User: The target is a GIY-YIG domain-containing protein from Bacillaceae.

Target sequence: MELKAFNEFLYLHKILPFKENEKWKKITTEYKFKTREELKVHNKEIGRKLKEFGFNKGLYIYVNSKSEILYIGKGVNKGKGILERIKSYSEKACIEDYVPKRKRHENLMNLFRTNFGEISIFVYNIENEYEAIAIEAMLTRVLDPLYVDKYLQNNF

Starting minibinder sequence: GLERQRRRIKRQIRPTLRRVVRLSDETVAALKAGDRPGAERIYRALQRQIARGKALQEELERVEAAMQ

The predicted pose of the binder on its target:
């Protein structure tokens, strides 16, 4: 009942439901250990899909084959949009000898590796950083992904 | 001068970002409490802070260009 009320509010503002439609575009891929060459092919295909969708700024939601929401993030920074973020996560997940430099990188690596297999990445175009931050925060509270970035954890 | 103006604008950006995150969480909290009118009022306040953030960033860009 409470979740239904949240969906109704966010539906009126066209943020939910998140599913493949005119706003949410879906990329299906596979996370498993890969060579650097295999990763290059993997990333080129994702880049092709994003180019076809026509945007590289906004939000992304990672979902595993069990329909569990793994991670919600944004790519709106100068020089680092959605594709750059996804490529970074694919490297962390798929390159077996990847060495994380930060605890956050290690946490994301472990998240994706414990969820190897089919991965769906839903992307939503938002060009403005402040709007992306707001919607990321709201979606995180509504959808409750398995991993939540630290700056979103401490607000309540 | 322009340098003082730039610093003043930059000091306002981070608090504005913090308010955006806080108001986003408060909007969801009001919805969880069943207070739809409250959630809508908080969401409108959130929208004003988003607009403020956009304006601050645009003003910063103008000031920095003028300093070139």

Model: All structures and binding changes discussed here are computed from modelled interfaces, not measured.

User: What does Lys54Arg do? The binder's Lys54, in helix 2, lies against target Asn128 and forms a salt bridge with Glu131.

Model: It is predicted to be damaging, so the starting design remains the incumbent, the best so far. The variant cannot be placed reliably on the target. Arginine keeps the charge, so its bulkier tip may be the difficulty.

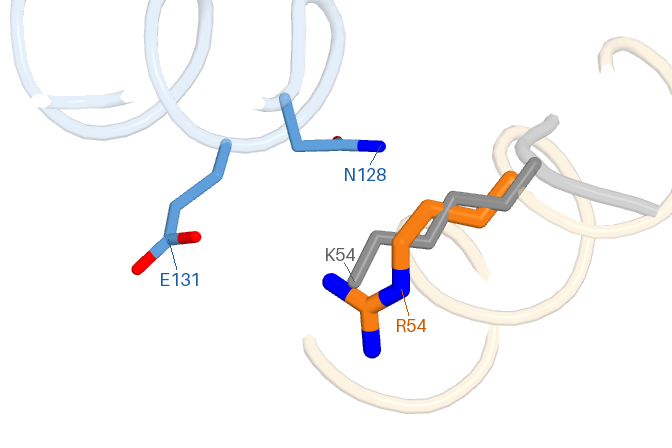
Lys54Arg near target Asn128 and Glu131, with the old side chain gray, the new one orange and target residues blue. These views use one predicted model apiece and draw its polar contacts as dashes; only those that persist from model to model count as bonds in the text.

User: And Asp25Glu + Gly53Trp? Asp25, in helix 1, pairs with target Arg141, while Gly53, in helix 2, grazes target Tyr130.

Model: This variant is predicted to bind more weakly and is dropped. Its position on the target is uncertain. A longer acid could misalign the salt bridge, or tryptophan could crowd Tyr130, but the effects cannot be separated.

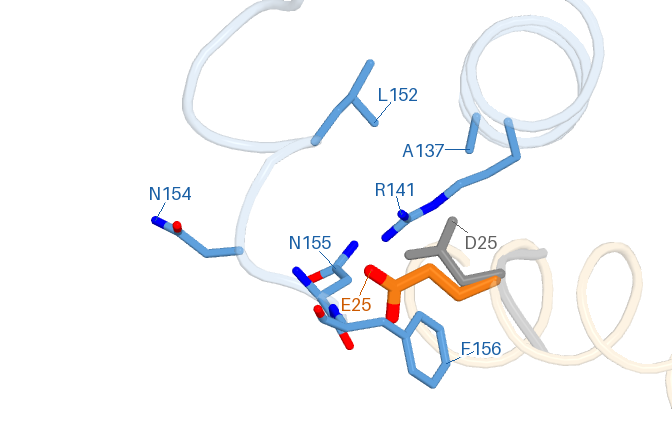
Asp25Glu near target Arg141 and Leu152, with the variant laid onto the earlier design's pose.

User: What about Leu31Tyr + Gln57Asn? Leu31, in helix 1, rests on target Phe6 and Phe9. Gln57, in helix 2, has no lasting contact.

Model: Much tighter binding is predicted, and this becomes the incumbent. Asn57 lies against target Tyr130 and hydrogen-bonds to it. Tyr31 only brushes target Phe9 and Leu12, and the binder's Lys54 loses its salt bridge. The shorter amide may suit Tyr130 better, though either substitution could contribute.

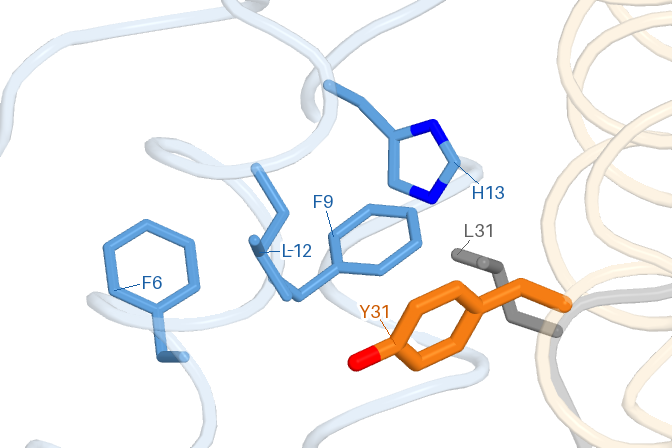
Leu31Tyr beside target Phe6, Phe9 and Leu12.

User: How does Arg36Tyr + Asn57Gln compare? Arg36, in helix 2, skims target Leu12, and Asn57 has that hydrogen bond to Tyr130.

Model: The pair is predicted to be damaging and is not kept. Neither new residue holds a steady contact, although other binder residues gain packing against target Phe6 and Phe9. Losing the bond to Tyr130 is a plausible cause, but Tyr36 may share responsibility.

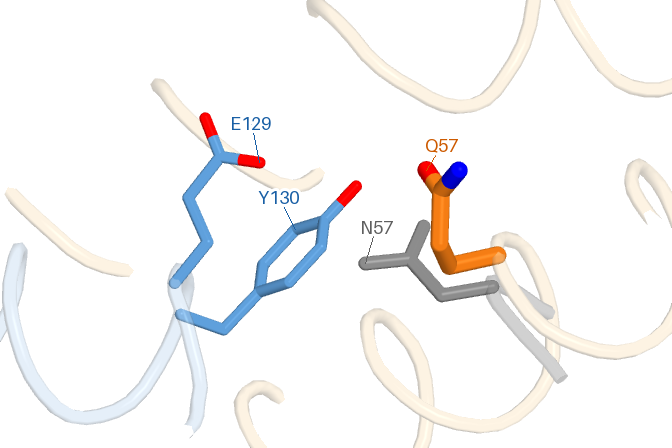
Asn57Gln beside target Glu129 and Tyr130.

User: What happens with Tyr43Leu + Ile50Tyr, both in helix 2? Tyr43 just reaches target His13, and Ile50 sits against target Tyr130 and Glu131.

Model: They are predicted to be tolerated, with no real gain, so the incumbent stays. The binder repositions: Leu43 meets target Ala5 and Phe6, while Tyr50 spreads across Phe9, His13, Tyr130, Ala134 and Met138. Helix 1 gains some contacts but loses others, including Asp25's with target Arg141, so the changes may cancel.

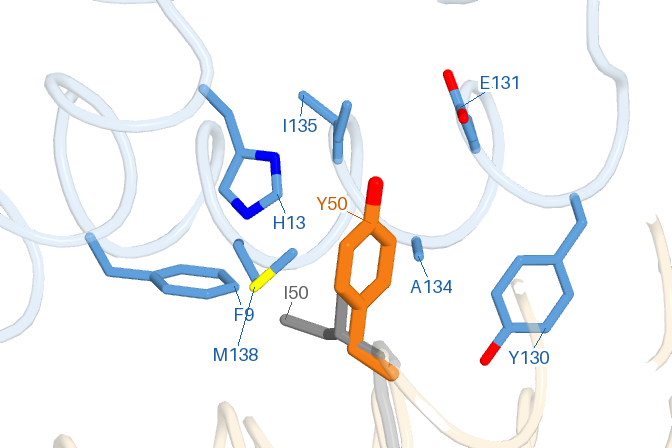
Ile50Tyr among target Phe9, Tyr130, Ala134 and Met138, with the old binder laid onto the new pose.

User: And Ser24Asp + Arg36Lys? Ser24, in helix 1, touches target Ala134 and Met138 and hydrogen-bonds to Ala134's backbone. Arg36 lightly contacts target Leu12.

Model: This variant is predicted to bind far more weakly and is discarded. No dependable complex emerges. Burying aspartate's charge against a nonpolar patch seems likelier to hurt than exchanging peripheral basic residues, though neither substitution is isolated.

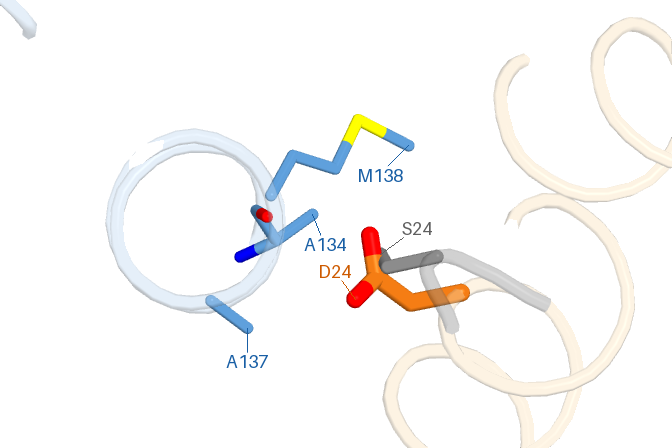
Ser24Asp facing target Ala134, Ala137 and Met138.

User: What of Ile13Leu + Tyr43Trp? Ile13, in helix 1, grazes target Tyr130, as Tyr43 does target His13.

Model: They are predicted to be severely damaging, and the incumbent stands. Leu13 settles against Tyr130 and Trp43 against His13 and Met138, but the binder's Leu46 loses Met138 and Asn57 loses its hydrogen bond. The larger ring may make its contacts at the expense of more useful ones.

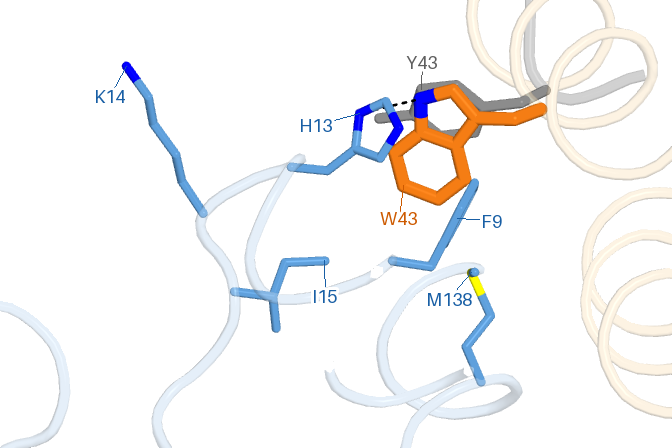
Tyr43Trp near target Phe9, His13 and Met138.

User: How about Tyr43Asn + Ile50Asn? Tyr43 has only that slight touch on target His13, while Ile50 leans on target Tyr130 and Glu131.

Model: Far weaker binding is predicted, so neither is kept. The variant has no trustworthy placement. Small polar amides probably strip hydrophobic surface from helix 2, and asparagine is also a poor helix former.

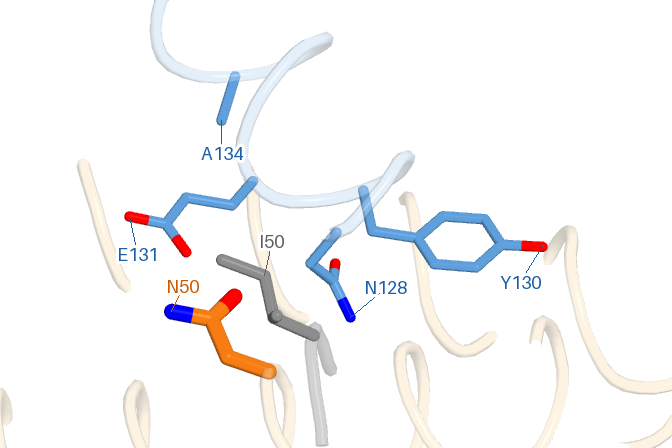
Ile50Asn near target Tyr130, Glu131 and Ala134.

User: What does Tyr31Val do? Tyr31 makes light contact with target Phe9 and Leu12.

Model: It is predicted to be damaging, so tyrosine stays. Val31 nestles against target Ala5, Phe6 and Phe9, while the binder's Leu46 loses target Met138. Closer packing at this edge may disturb the central fit, but the contacts do not clearly explain tyrosine's advantage.

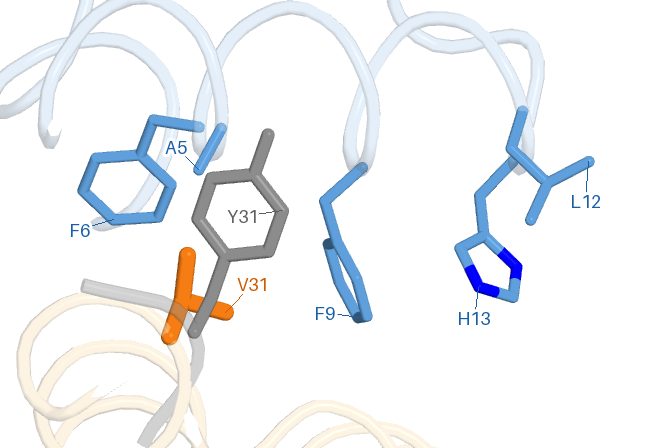
Tyr31Val beside target Ala5, Phe6 and Phe9.

User: And Arg36Trp, where the arginine skims target Leu12?

Model: Binding is predicted to be about the same, leaving the incumbent in place. The binder moves, and Trp36 reaches target Met1 and Ala5, while the binder's Leu17 loses target Phe156. Position 36 appears permissive, which points indirectly to Asn57Gln as the problem in Arg36Tyr + Asn57Gln.

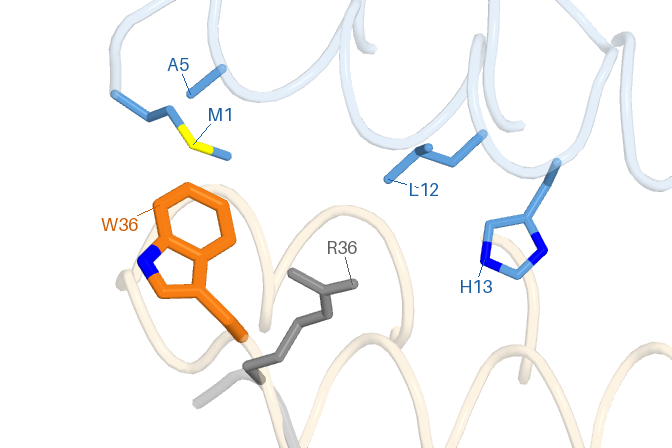
Arg36Trp near target Met1, Ala5 and Leu12.

User: What about Ser24Ala? The serine contacts target Ala134 and Met138, with a hydrogen bond to Ala134's backbone.

Model: This is predicted to be advantageous and becomes the incumbent. Ala24 rests on Ala134 without the hydrogen bond. The binder resettles, bringing its Leu17, Val20 and Val21 against target Glu129, Tyr130 and Ile133, respectively. A small, nonpolar, helix-favoring residue probably lets helix 1 seat more snugly.

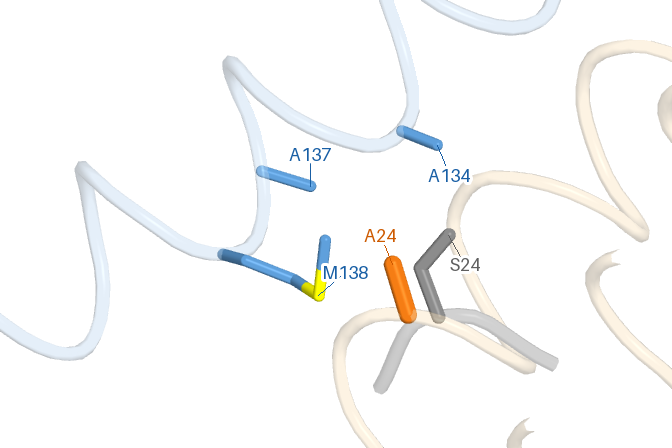
Ser24Ala facing target Ala134, Ala137 and Met138.

User: How does Leu46Ala fare? Leu46, in helix 2, covers target Ala134 and Met138.

Model: The variant is predicted to bind more weakly, so leucine is retained. Ala46 makes no consistent contact, and the binder's Lys32 loses a hydrogen bond to target Arg141. Although Ala24 gains Met138, the missing leucine probably leaves this hydrophobic patch underfilled.

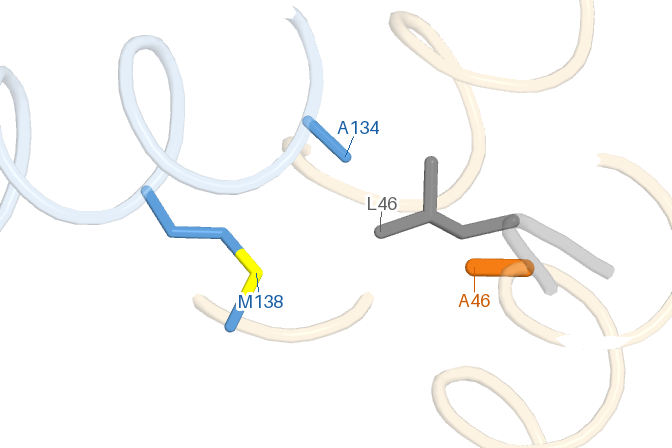
Leu46Ala opposite target Ala134 and Met138.

User: And Thr16Ile + Tyr43Asn? Thr16, in helix 1, lies against target Tyr130, and Tyr43 now sits on target Phe9.

Model: The combination is predicted to be very damaging and is set aside. Ile16 keeps Tyr130, but Asn43 merely grazes target Met138, and the binder's Val21 loses target Ile133. Both variants carrying Asn43 fare badly, suggesting that this position needs hydrophobic bulk, though neither tests it alone.

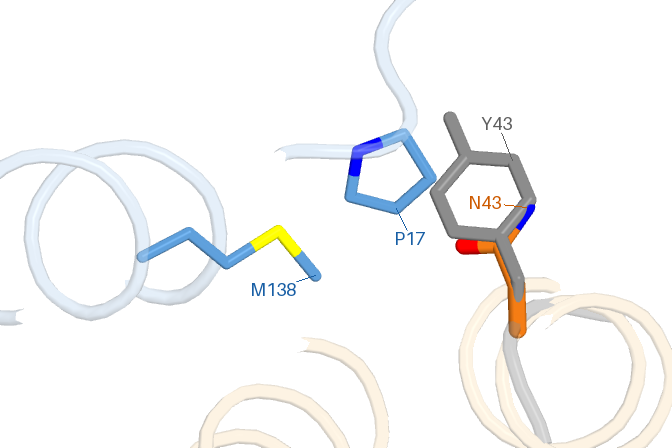
Tyr43Asn near target Pro17 and Met138, with the old binder laid onto the new pose.

User: What does Lys32Val do? Lys32, in helix 1, hydrogen-bonds to the backbone of target Arg141.

Model: It is predicted to be tolerated, without displacing the incumbent. Val32 touches target Glu2 and Leu3 instead. The hydrogen bond seems either dispensable or offset by the new packing.

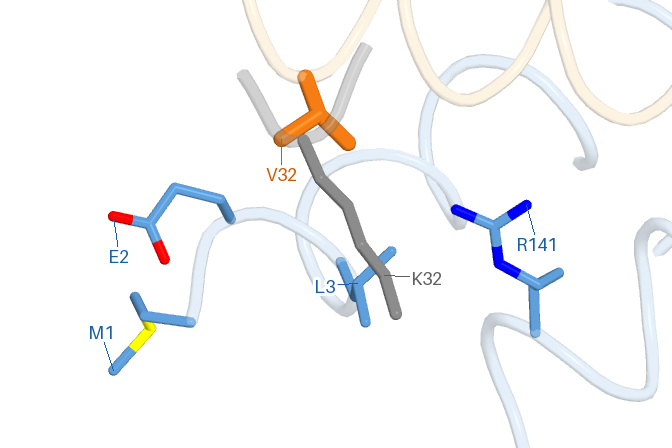
Lys32Val near target Glu2, Leu3 and Arg141.

User: And Ala24Met, where the alanine rests on target Ala134?

Model: Binding is predicted to be much weaker, so alanine stays. Met24 reaches target Ala134, Ala137 and Met138, but the binder's Val20 loses Ile133 and Ala134, and Leu17 loses Glu129. The long side chain probably props the helices apart, so being nonpolar is not enough here.

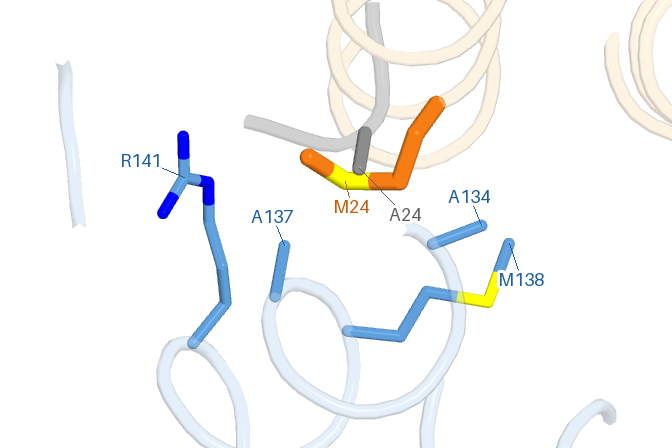
Ala24Met facing target Ala134, Ala137 and Met138.

User: What happens with Asp25Gln? In the incumbent, Asp25 touches target Phe156.

Model: The variant is predicted to bind more tightly and takes over as incumbent. Gln25 lies along target Arg141 and hydrogen-bonds to the backbone of Leu152. Elsewhere, the binder's Lys54 regains its salt bridge with Glu131, and Asn57 adds a hydrogen bond to Glu129. Glutamine's reach and its ability to donate a hydrogen bond, which charged aspartate lacks, may explain the gain.

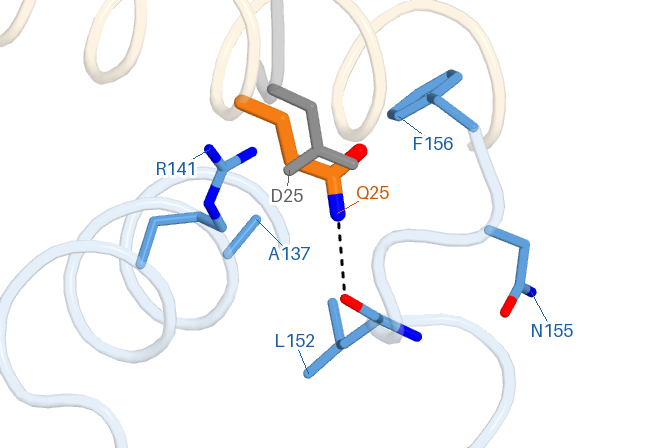
Asp25Gln near target Arg141, Leu152 and Phe156.

User: How about Lys54Gln? Lys54 contacts target Asn128 and pairs with Glu131.

Model: Essentially unchanged binding is predicted, and lysine is kept. Gln54 holds on to Asn128 but gives up the salt bridge, which therefore seems to add little. Given the earlier arginine result, shape may matter more than charge here, although the surrounding sequences differ.

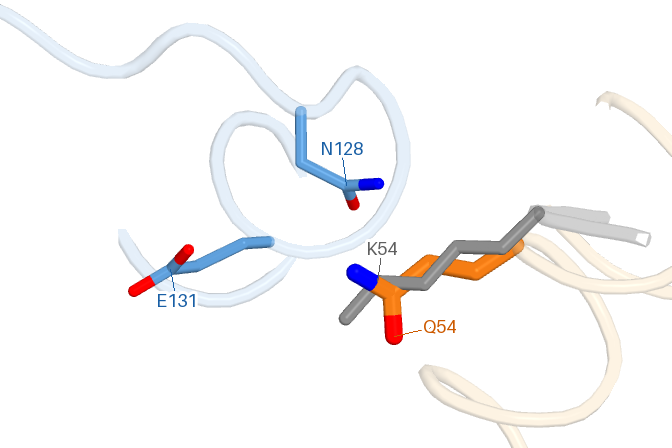
Lys54Gln beside target Asn128 and Glu131.

User: And Ala24Phe + Val28Gln? Ala24 touches target Ala134 and Met138, while Val28, also in helix 1, fits against Met138, Arg141 and Val142.

Model: These are predicted to be highly damaging, and the incumbent holds. The variant cannot be positioned with confidence. Phenylalanine probably overfills the spot where methionine already seems too large, and glutamine brings polarity to a largely hydrophobic contact. Either could be responsible.

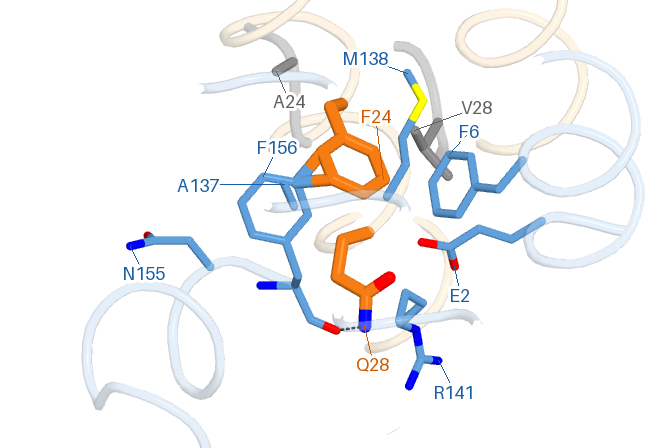
Ala24Phe + Val28Gln near target Ala137, Met138 and Arg141.

User: Which design is best overall, and what does this target want from a binder?

Model: The best carries Ser24Ala + Asp25Gln + Leu31Tyr + Gln57Asn. It has a confidently modelled interface and is predicted to bind far more tightly than the starting design.

Final sequence: GLERQRRRIKRQIRPTLRRVVRLAQETVAAYKAGDRPGAERIYRALQRQIARGKALNEELERVEAAMQ

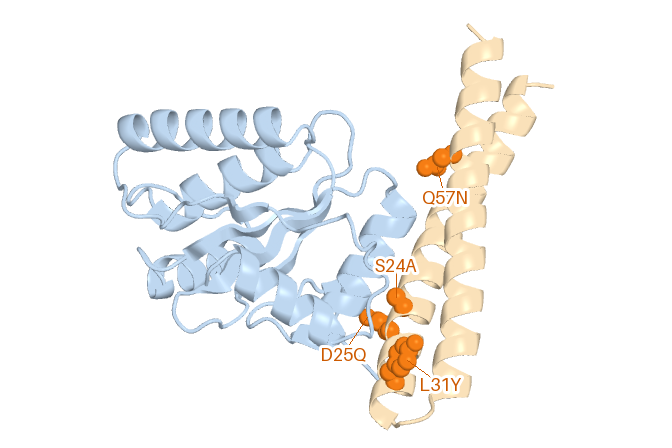
The whole final complex, with the target pale blue, the binder pale orange and side chains that differ from the start as orange spheres.

The predictions favor a close, mostly hydrophobic fit along the target helix running from Tyr130 to Val142. Binder Thr16, Leu17, Val20, Val21 and Ile50 cover the Tyr130 to Ala134 stretch, and Val28 meets Met138, Arg141 and Val142, though none of these is tested alone. The clearest preferences lie opposite target Ala134: a small, nonpolar alanine at binder position 24, and leucine's bulk at 46.

Around this core, the predictions favor neutral amides: glutamine at 25 for target Arg141 and the Leu152 backbone and, less certainly, asparagine at 57 for target Glu129 and Tyr130. Tyrosine is preferred to valine at 31. Positions 32 and 36 appear more flexible, and 54 accepts lysine or glutamine.

They argue against bulk at 24, alanine at 46 and arginine at 54. On the evidence of paired substitutions only, they also disfavor aspartate at 24, polar amides at 28, 43 and 50, and tryptophan at 43. Extra contact from a larger side chain is no predicted advantage when it loosens the fit of the residues around it.